Side-chain replacements in a minibinder against a CARD domain-containing protein

The target was a CARD domain-containing protein from Salmoninae.

Target sequence: MESTIYLQHKKLIYQPPKENLLDNLHFVDFHRTDLIQRVCQVKPILDKILAKRVITDEGYSTVMAKRTTQDQMREFYMGPLRASGIRAKNIFYEILKELEPLLIKDLKGE

Starting binder sequence: SEEEEIKRKLRKYLSPSVFRLLEKLIKKEENREFFLEFANAPLERKMELEKKAMAIAKEYGPDSEEAKDWATIADLIFEIYLIQAALQQ

Backbone model:
Amino acid sequence: MESTIYLQHKKLIYQPPKENLLDNLHFVDFHRTDLIQRVCQVKPILDKILAKRVITDEGYSTVMAKRTTQDQMREFYMGPLRASGIRAKNIFYEILKELEPLLIKDLKGE
Amino acid sequence: SEEEEIKRKLRKYLSPSVFRLLEKLIKKEENREFFLEFANAPLERKMELEKKAMAIAKEYGPDSEEAKDWATIADLIFEIYLIQAALQQ
């Protein structure tokens, strides 16, 4: 069984297309490793997240202090995103769709 | 083989791109032994193993290839842990 399809099959009574398909695991958490490895535009993404007021200036500064995009993404997940909640994860997902559209399409299997 | 057991147990949680990362990482014996321990561990211990992987990454110091590999190992096993924990709810 494939990882994404297996998890979707557990919820087969109804599955809205191309949305967060797990009631208890958000798309950005399910794809965490891919996003850490493959997101390039970390600063523009965090600029938009900060503008949406879902993270603090301190959280933003801590993330941007990391040297590599991978460490920036790890710090984002471990700190500001973990502290925020489902709304912040939805905002992050929508910003990813805007700024990394080919990556998001690939992860969704489109 | 240990590689085949690890792949068989973990493949279903991973995207194709992350699975390729796993395949590269388990070529090294030390990494393979760690993944085998992770694959066989109960869920509560899996969280402890993620912390251990991060500690190993820190021991190698910044910019080493070993630190990069162990940070990637930690990412990968944390992701599997999240999926497995979600499946048990």

All structures and changes in binding described here were computed, and none was confirmed by measurement.

In the first step, the predicted outcome of the binder replacement Asp75Glu was a large loss of engagement. In the starting design, which served as the parent, Asp75 in helix 5 formed salt bridges with target Arg32 and Arg74 and a backbone hydrogen bond to target Thr33. The variant could not be placed reliably on the target. Glutamate keeps the charge but is one methylene longer, which suggests that this site depended on the exact position of the carboxylate.

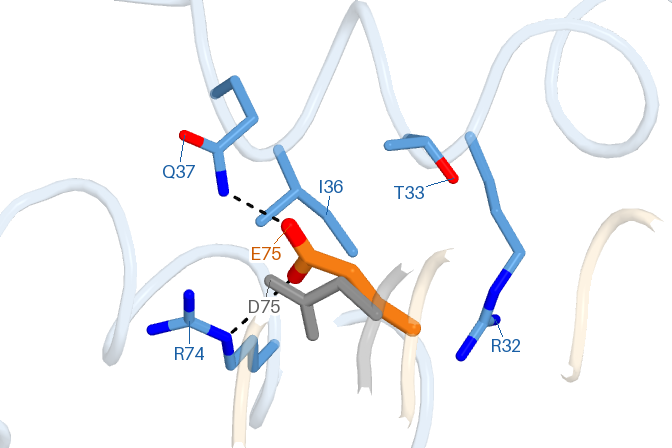
Asp75Glu near target Arg32, Thr33 and Arg74, with the old side chain in gray, the new one in orange and target residues in blue. Here and below, any dashes link polar atoms that lie close in one sampled model; the description keeps to bonds found in a majority of the models.

Predicted affinity also fell far below the parent's when Asp75Glu was combined with Leu82Glu. Binder Leu82, further along helix 5, had rested against target Leu25, an unfavorable neighbor for a charge. No dependable binding mode emerged, but since Asp75Glu alone had done the same, the effect of Leu82Glu could not be judged.

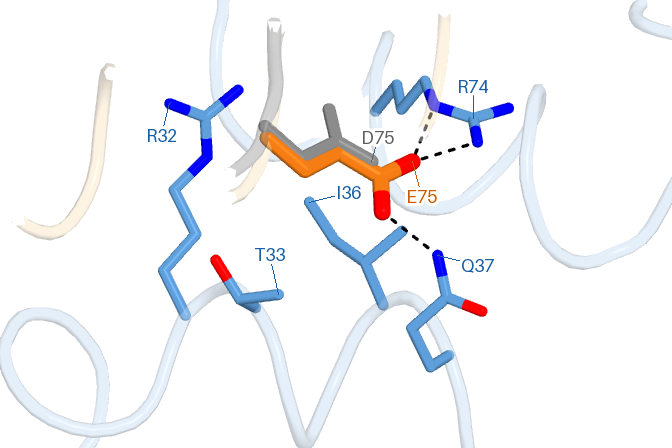
Asp75Glu, from the double variant, near target Arg32, Thr33 and Arg74.

With Tyr13Thr, the parent was predicted to remain by far the better binder. Tyr13, in helix 1 of the binder, only grazed target Ser3, yet the variant had no well-defined position on the target. So small a contact does not explain the loss. The large ring may instead have supported the binder's own fold.

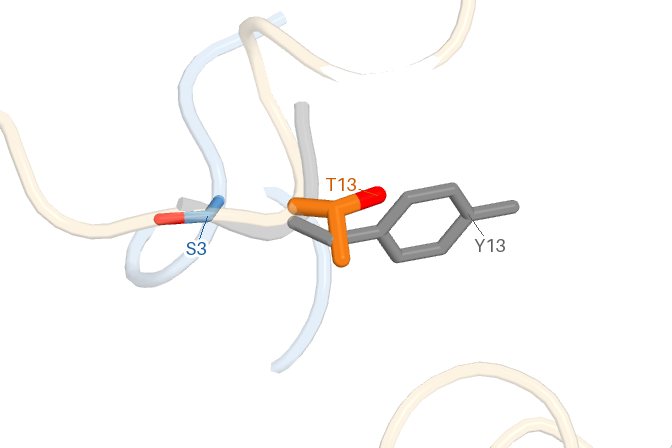
Tyr13Thr overlaid on the parent's pose, beside target Ser3.

The next step, Tyr13Met, likewise brought a large loss in computed engagement, and its placement was again uncertain. Methionine is longer and more hydrophobic than threonine, but it was no substitute for tyrosine. Both results were consistent with a need for the aromatic side chain that the light contact with target Ser3 did not reveal.

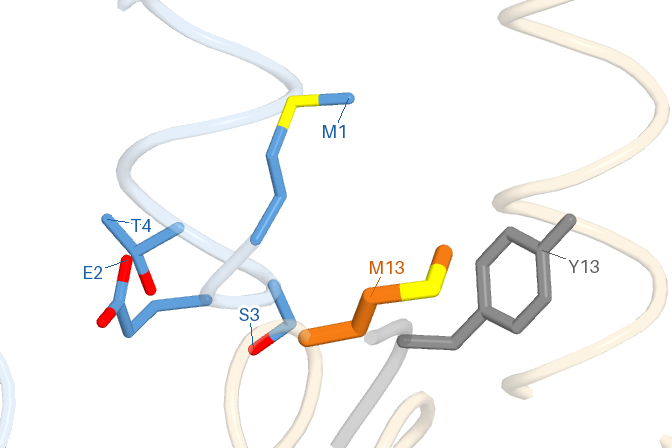
Tyr13Met overlaid on the parent's pose, near target Met1, Glu2, Ser3 and Thr4.

Following Asp63Glu, predicted affinity stayed about level with the parent's. Asp63, in a binder loop, had formed a salt bridge with target Arg67, whereas the glutamate only brushed that arginine. This ion pair probably contributed little, as is common for pairs exposed to water. The replacement was not kept.

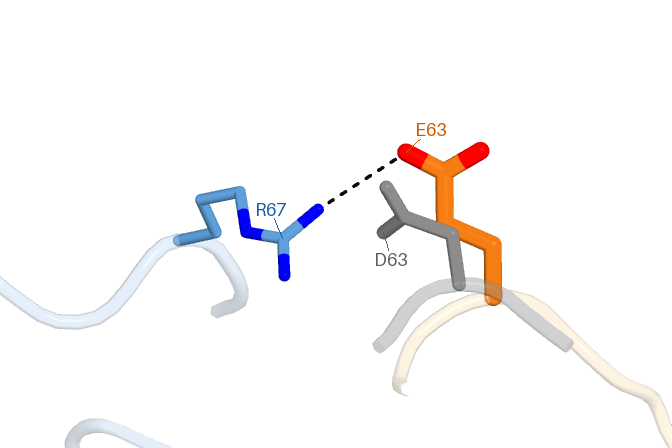
Asp63Glu beside target Arg67.

The pair Asp75Asn and Glu79Gln was predicted to leave the parent far ahead. Both replacements turned an acid of helix 5 into a neutral amide. Asn75 hydrogen-bonded to target Arg32 and touched target Ile36, but the salt bridges were gone. Glu79 had hydrogen-bonded to target Thr33 and its backbone; Gln79 still bonded to Thr33, lay against Arg32 and reached the backbone of Phe30.

The binder also shifted, bringing its Glu50 into a salt bridge with target Arg82 and its Met54 against target Met78. These gains did not compensate. Loss of negative charge beside the target's arginines was a likely cause, although the two replacements were not separated.

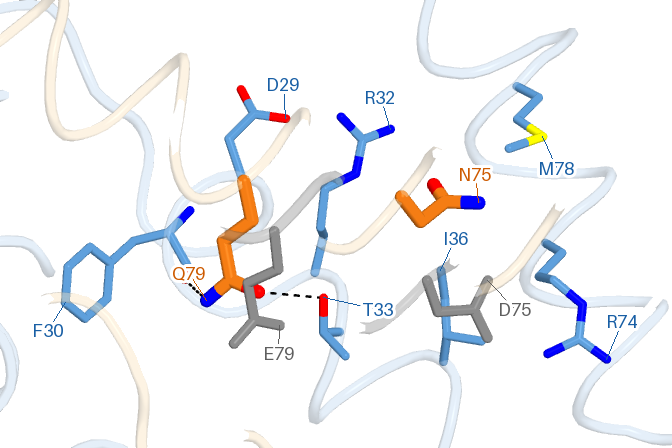
Asp75Asn and Glu79Gln near target Phe30, Arg32, Thr33, Ile36 and Arg74.

The computed outcome of Leu21Lys together with Gln89Tyr was a large loss. Leu21, in binder helix 2, had packed against target Gln37, and Gln89, at the binder's C terminus, had hydrogen-bonded to target Asn24. The variant found no reliable binding position. Either the charge at a packing site or the bulky ring at a polar one could have been responsible.

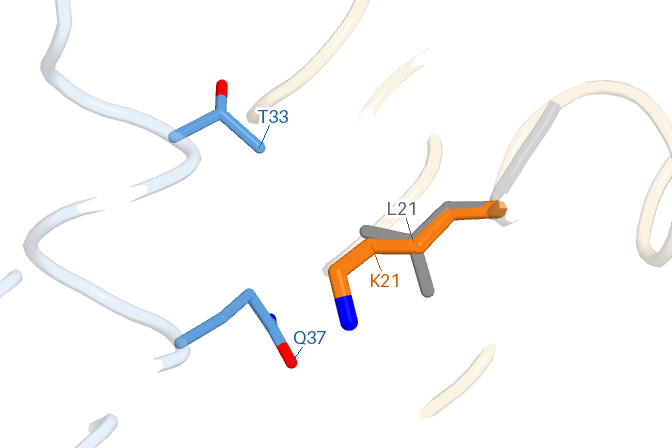
Leu21Lys overlaid on the parent's pose, near target Thr33 and Gln37.

Predicted affinity rose above the parent's following Ala71Lys. The alanine, in binder helix 5, had scarcely reached target Arg74. The lysine lay along that arginine and formed a salt bridge with target Asp71, while binder Ser15 and Pro16 gained contact with target Tyr14. Lysine probably suited the site because its hydrocarbon stem supplied packing and carried a positive charge out to an acid that alanine could not reach. This variant became the parent.

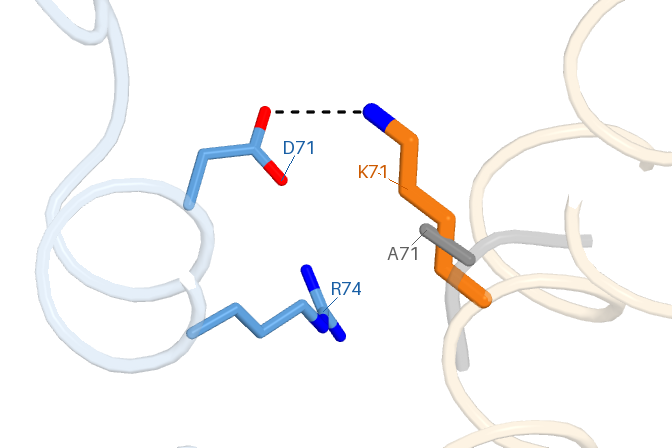
Ala71Lys beside target Asp71 and Arg74.

With Arg11Gln and Leu87Thr, the new parent was predicted to be much the better binder. Neither arginine nor glutamine at position 11, in helix 1, made a lasting target contact. In helix 5, Leu87 had packed against target Leu22, whereas Thr87 met target Leu21. Binder Ala86 lost contact with target Leu25, as did Ser15 and Pro16 with target Tyr14. The smaller, more polar threonine may have loosened the helix end from these leucines, but an indirect effect of Arg11Gln could not be excluded.

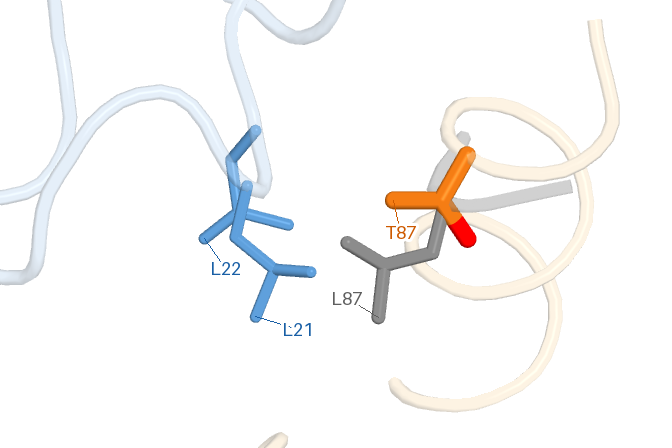
Leu87Thr beside target Leu21 and Leu22.

The step combining Glu79Gln with Ala86Leu gave a loss in predicted engagement. Gln79 kept the hydrogen bonds to target Thr33 and added one to the backbone of target Phe30. Leu86 sat against target Leu25, as the alanine had, but binder Gln89 lost its hydrogen bond to target Asn24. The larger residue may have displaced the helix end, or the missing charge at position 79 may have mattered. In either case, an extra hydrogen bond did not ensure a better design.

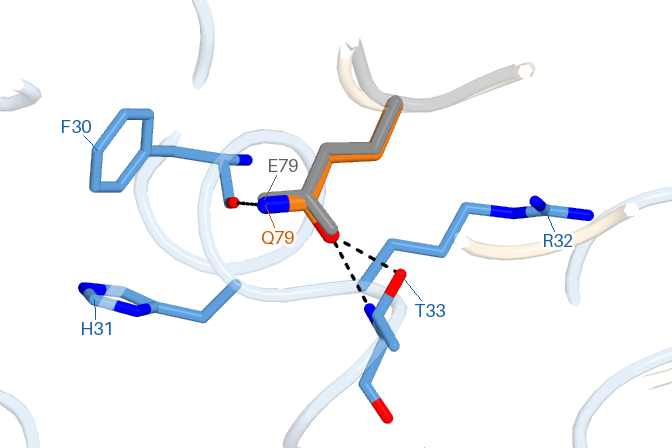
Glu79Gln near target Phe30, His31, Arg32 and Thr33, with the parent overlaid on the new pose.

Following Ser15Phe, computed affinity dropped sharply relative to the parent. Ser15, in the loop before binder helix 2, had touched target Tyr14 and hydrogen-bonded to target Asp34. Phenylalanine packed against target Tyr14, His31 and Leu107 but could not make that bond. Binder Pro16, Val18 and Gln89 also lost their contacts with target Tyr14, Asp34 and Asn24, respectively. A small hydroxyl side chain apparently served this site better than added hydrophobic surface.

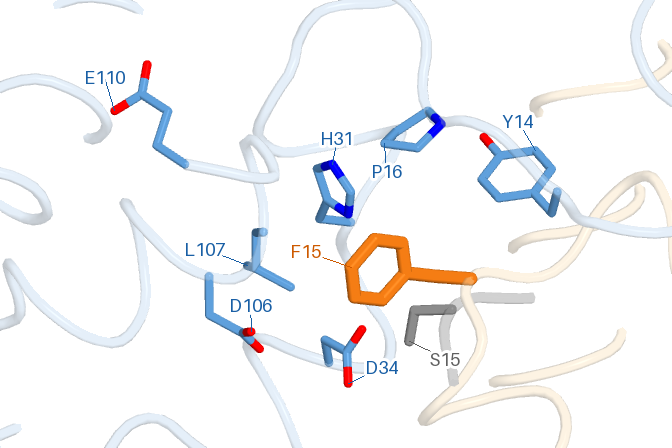
Ser15Phe near target Tyr14, His31, Asp34 and Leu107.

A variant carrying Lys12Pro and Glu50Tyr was predicted to outperform the parent. In binder helix 1, Lys12 had grazed target Tyr14, and Pro12 instead grazed target His9. In helix 4, Glu50 had made no persistent contact, while Tyr50 just reached target Met78. Binder Lys71 now also packed against target Asp71, and Glu79 gained a hydrogen bond to the backbone of target Arg32, although Ser15 and Pro16 left target Tyr14.

The new residues touched the target too lightly to explain the gain directly. They may have helped helix 5 settle into place, but neither could be credited alone. Both were carried forward, with Lys71, in the new parent.

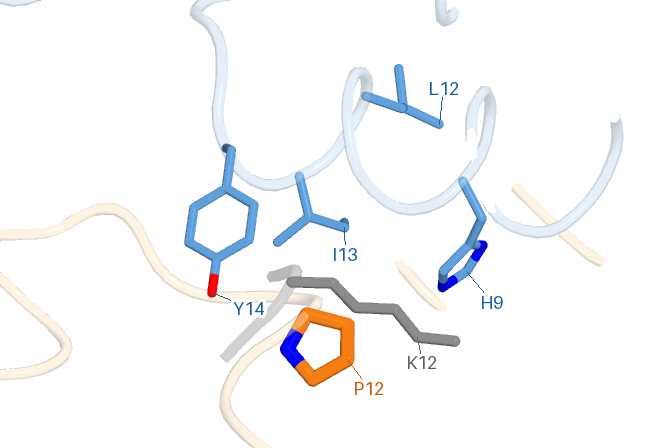
Lys12Pro near target His9 and Tyr14.

The predicted outcome of Phe78Trp was a loss. In the parent, Phe78 of helix 5 lay against target Arg32 and Met78. Tryptophan retained only the arginine contact, and binder Lys71 lost its packing against target Asp71. The larger ring probably fitted the space less well and disturbed its surroundings.

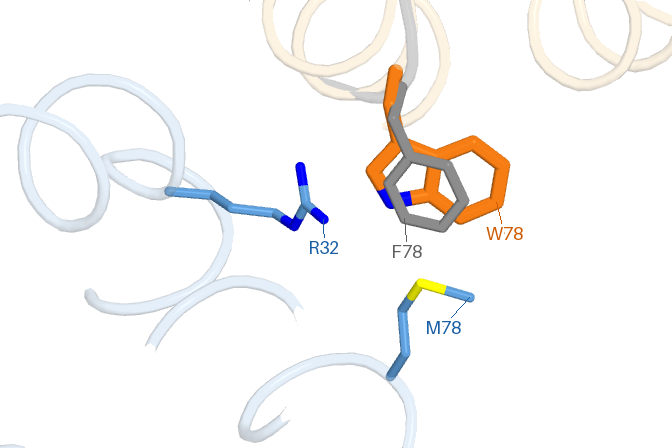
Phe78Trp beside target Arg32 and Met78.

Modelled affinity fell far below the parent's following Ala86Met. Ala86 had rested against target Leu25 while making a backbone hydrogen bond to target Asn24, and with methionine no convincing complex was obtained. A backbone bond requires close approach, which a long side chain could have obstructed.

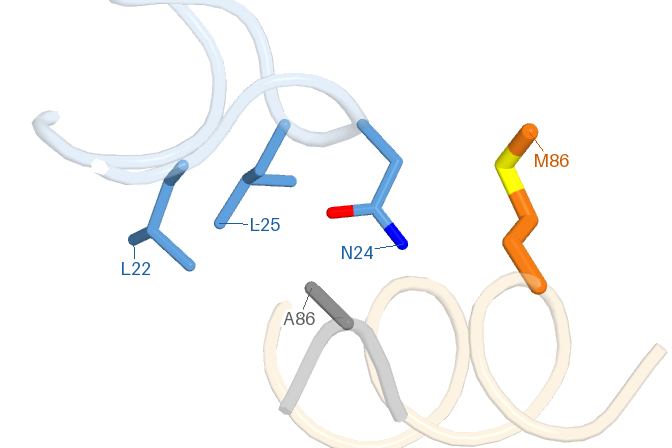
Ala86Met overlaid on the parent's pose, near target Leu22, Asn24 and Leu25.

With Arg11Asp and Leu82Gly, the parent was predicted to keep a wide lead. Binder Arg11 had no stable target contact, and Leu82 by now only skimmed target Leu25, Asp29 and Arg32. The variant's placement was unresolved, which these contacts did not explain. Glycine tends to destabilize helices, and reversing a charge can upset interactions within a fold, so either replacement may have harmed the binder itself.

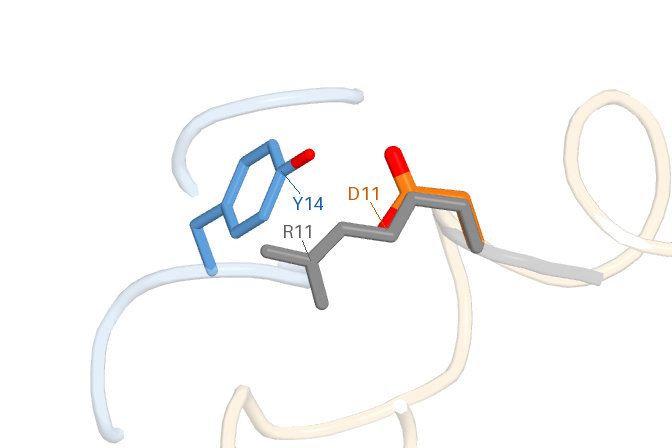
Arg11Asp overlaid on the parent's pose, near target Tyr14.

The computed outcome of Leu14Tyr was a large loss, with no trustworthy binding position. Leu14, in the loop after binder helix 1, had not touched the target consistently, so no lost contact accounted for the result. The larger ring may have distorted the loop that presented Ser15 to target Asp34.

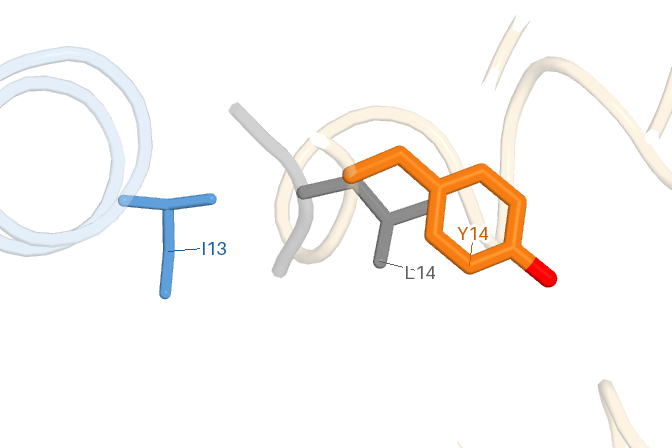
Leu14Tyr overlaid on the parent's pose, near target Ile13.

Following Ala86Ile, predicted affinity was far lower than the parent's, and the binding mode was uncertain. The branched side chain presumably hindered the close approach that let alanine touch target Leu25 and bond to target Asn24. Together with the methionine and leucine variants, this suggested that position 86 had little spare room.

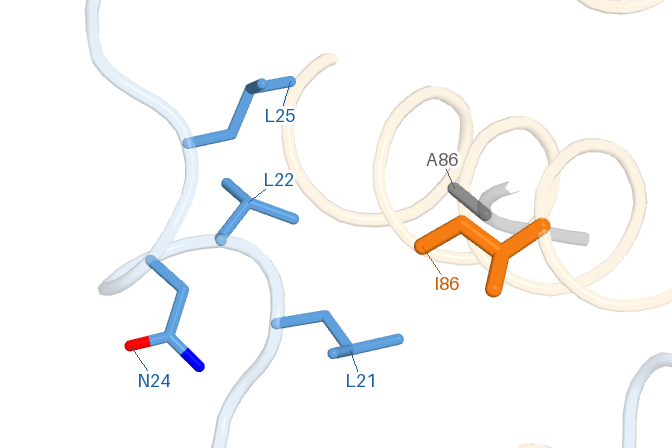
Ala86Ile near target Leu21, Leu22, Asn24 and Leu25.

The best design overall carried Lys12Pro, Glu50Tyr and Ala71Lys. It was predicted to bind far better than the starting design, with a confidently modelled interface.

Final binder sequence: SEEEEIKRKLRPYLSPSVFRLLEKLIKKEENREFFLEFANAPLERKMELYKKAMAIAKEYGPDSEEAKDWKTIADLIFEIYLIQAALQQ

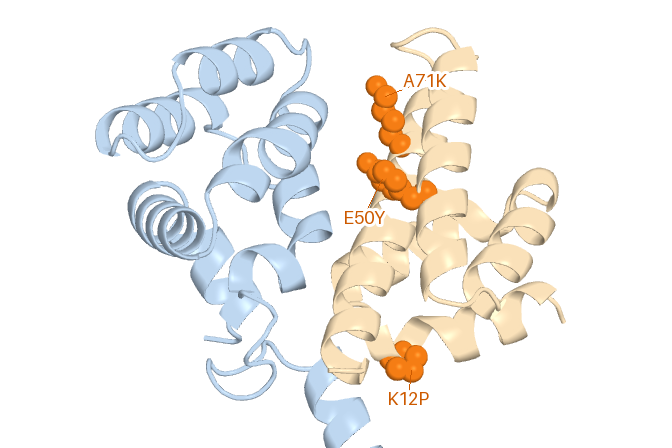
The final complex, with the target in pale blue, the binder in pale orange and the side chains that differ from the start as orange spheres.

The predictions favored a binder whose helix 5 supplied precisely placed charges: a short acid at position 75 for target Arg32 and Arg74, and a lysine at 71 for target Asp71. Glu79 bonded to target Thr33 and the adjoining backbone, and both variants that neutralized it fared worse, though each carried another change. The same helix provided closely fitted packing, with Phe78 against target Arg32 and Met78, Ile83 against target Phe30, and a small Ala86 beside target Asn24 and Leu25. Around helix 2, the favored design offered the hydroxyls of Ser15 and Ser17 to target Asp34, with Val18 against target Thr33 and Asp34 and Leu21 against target Gln37. Pro12 and Tyr50 were favored as a pair, while position 63 accepted either acid.

The predictions argued against lengthening or neutralizing binder Asp75, adding bulk at positions 15, 78 or 86, and replacing Tyr13 or Leu14 merely because they made little contact with the target.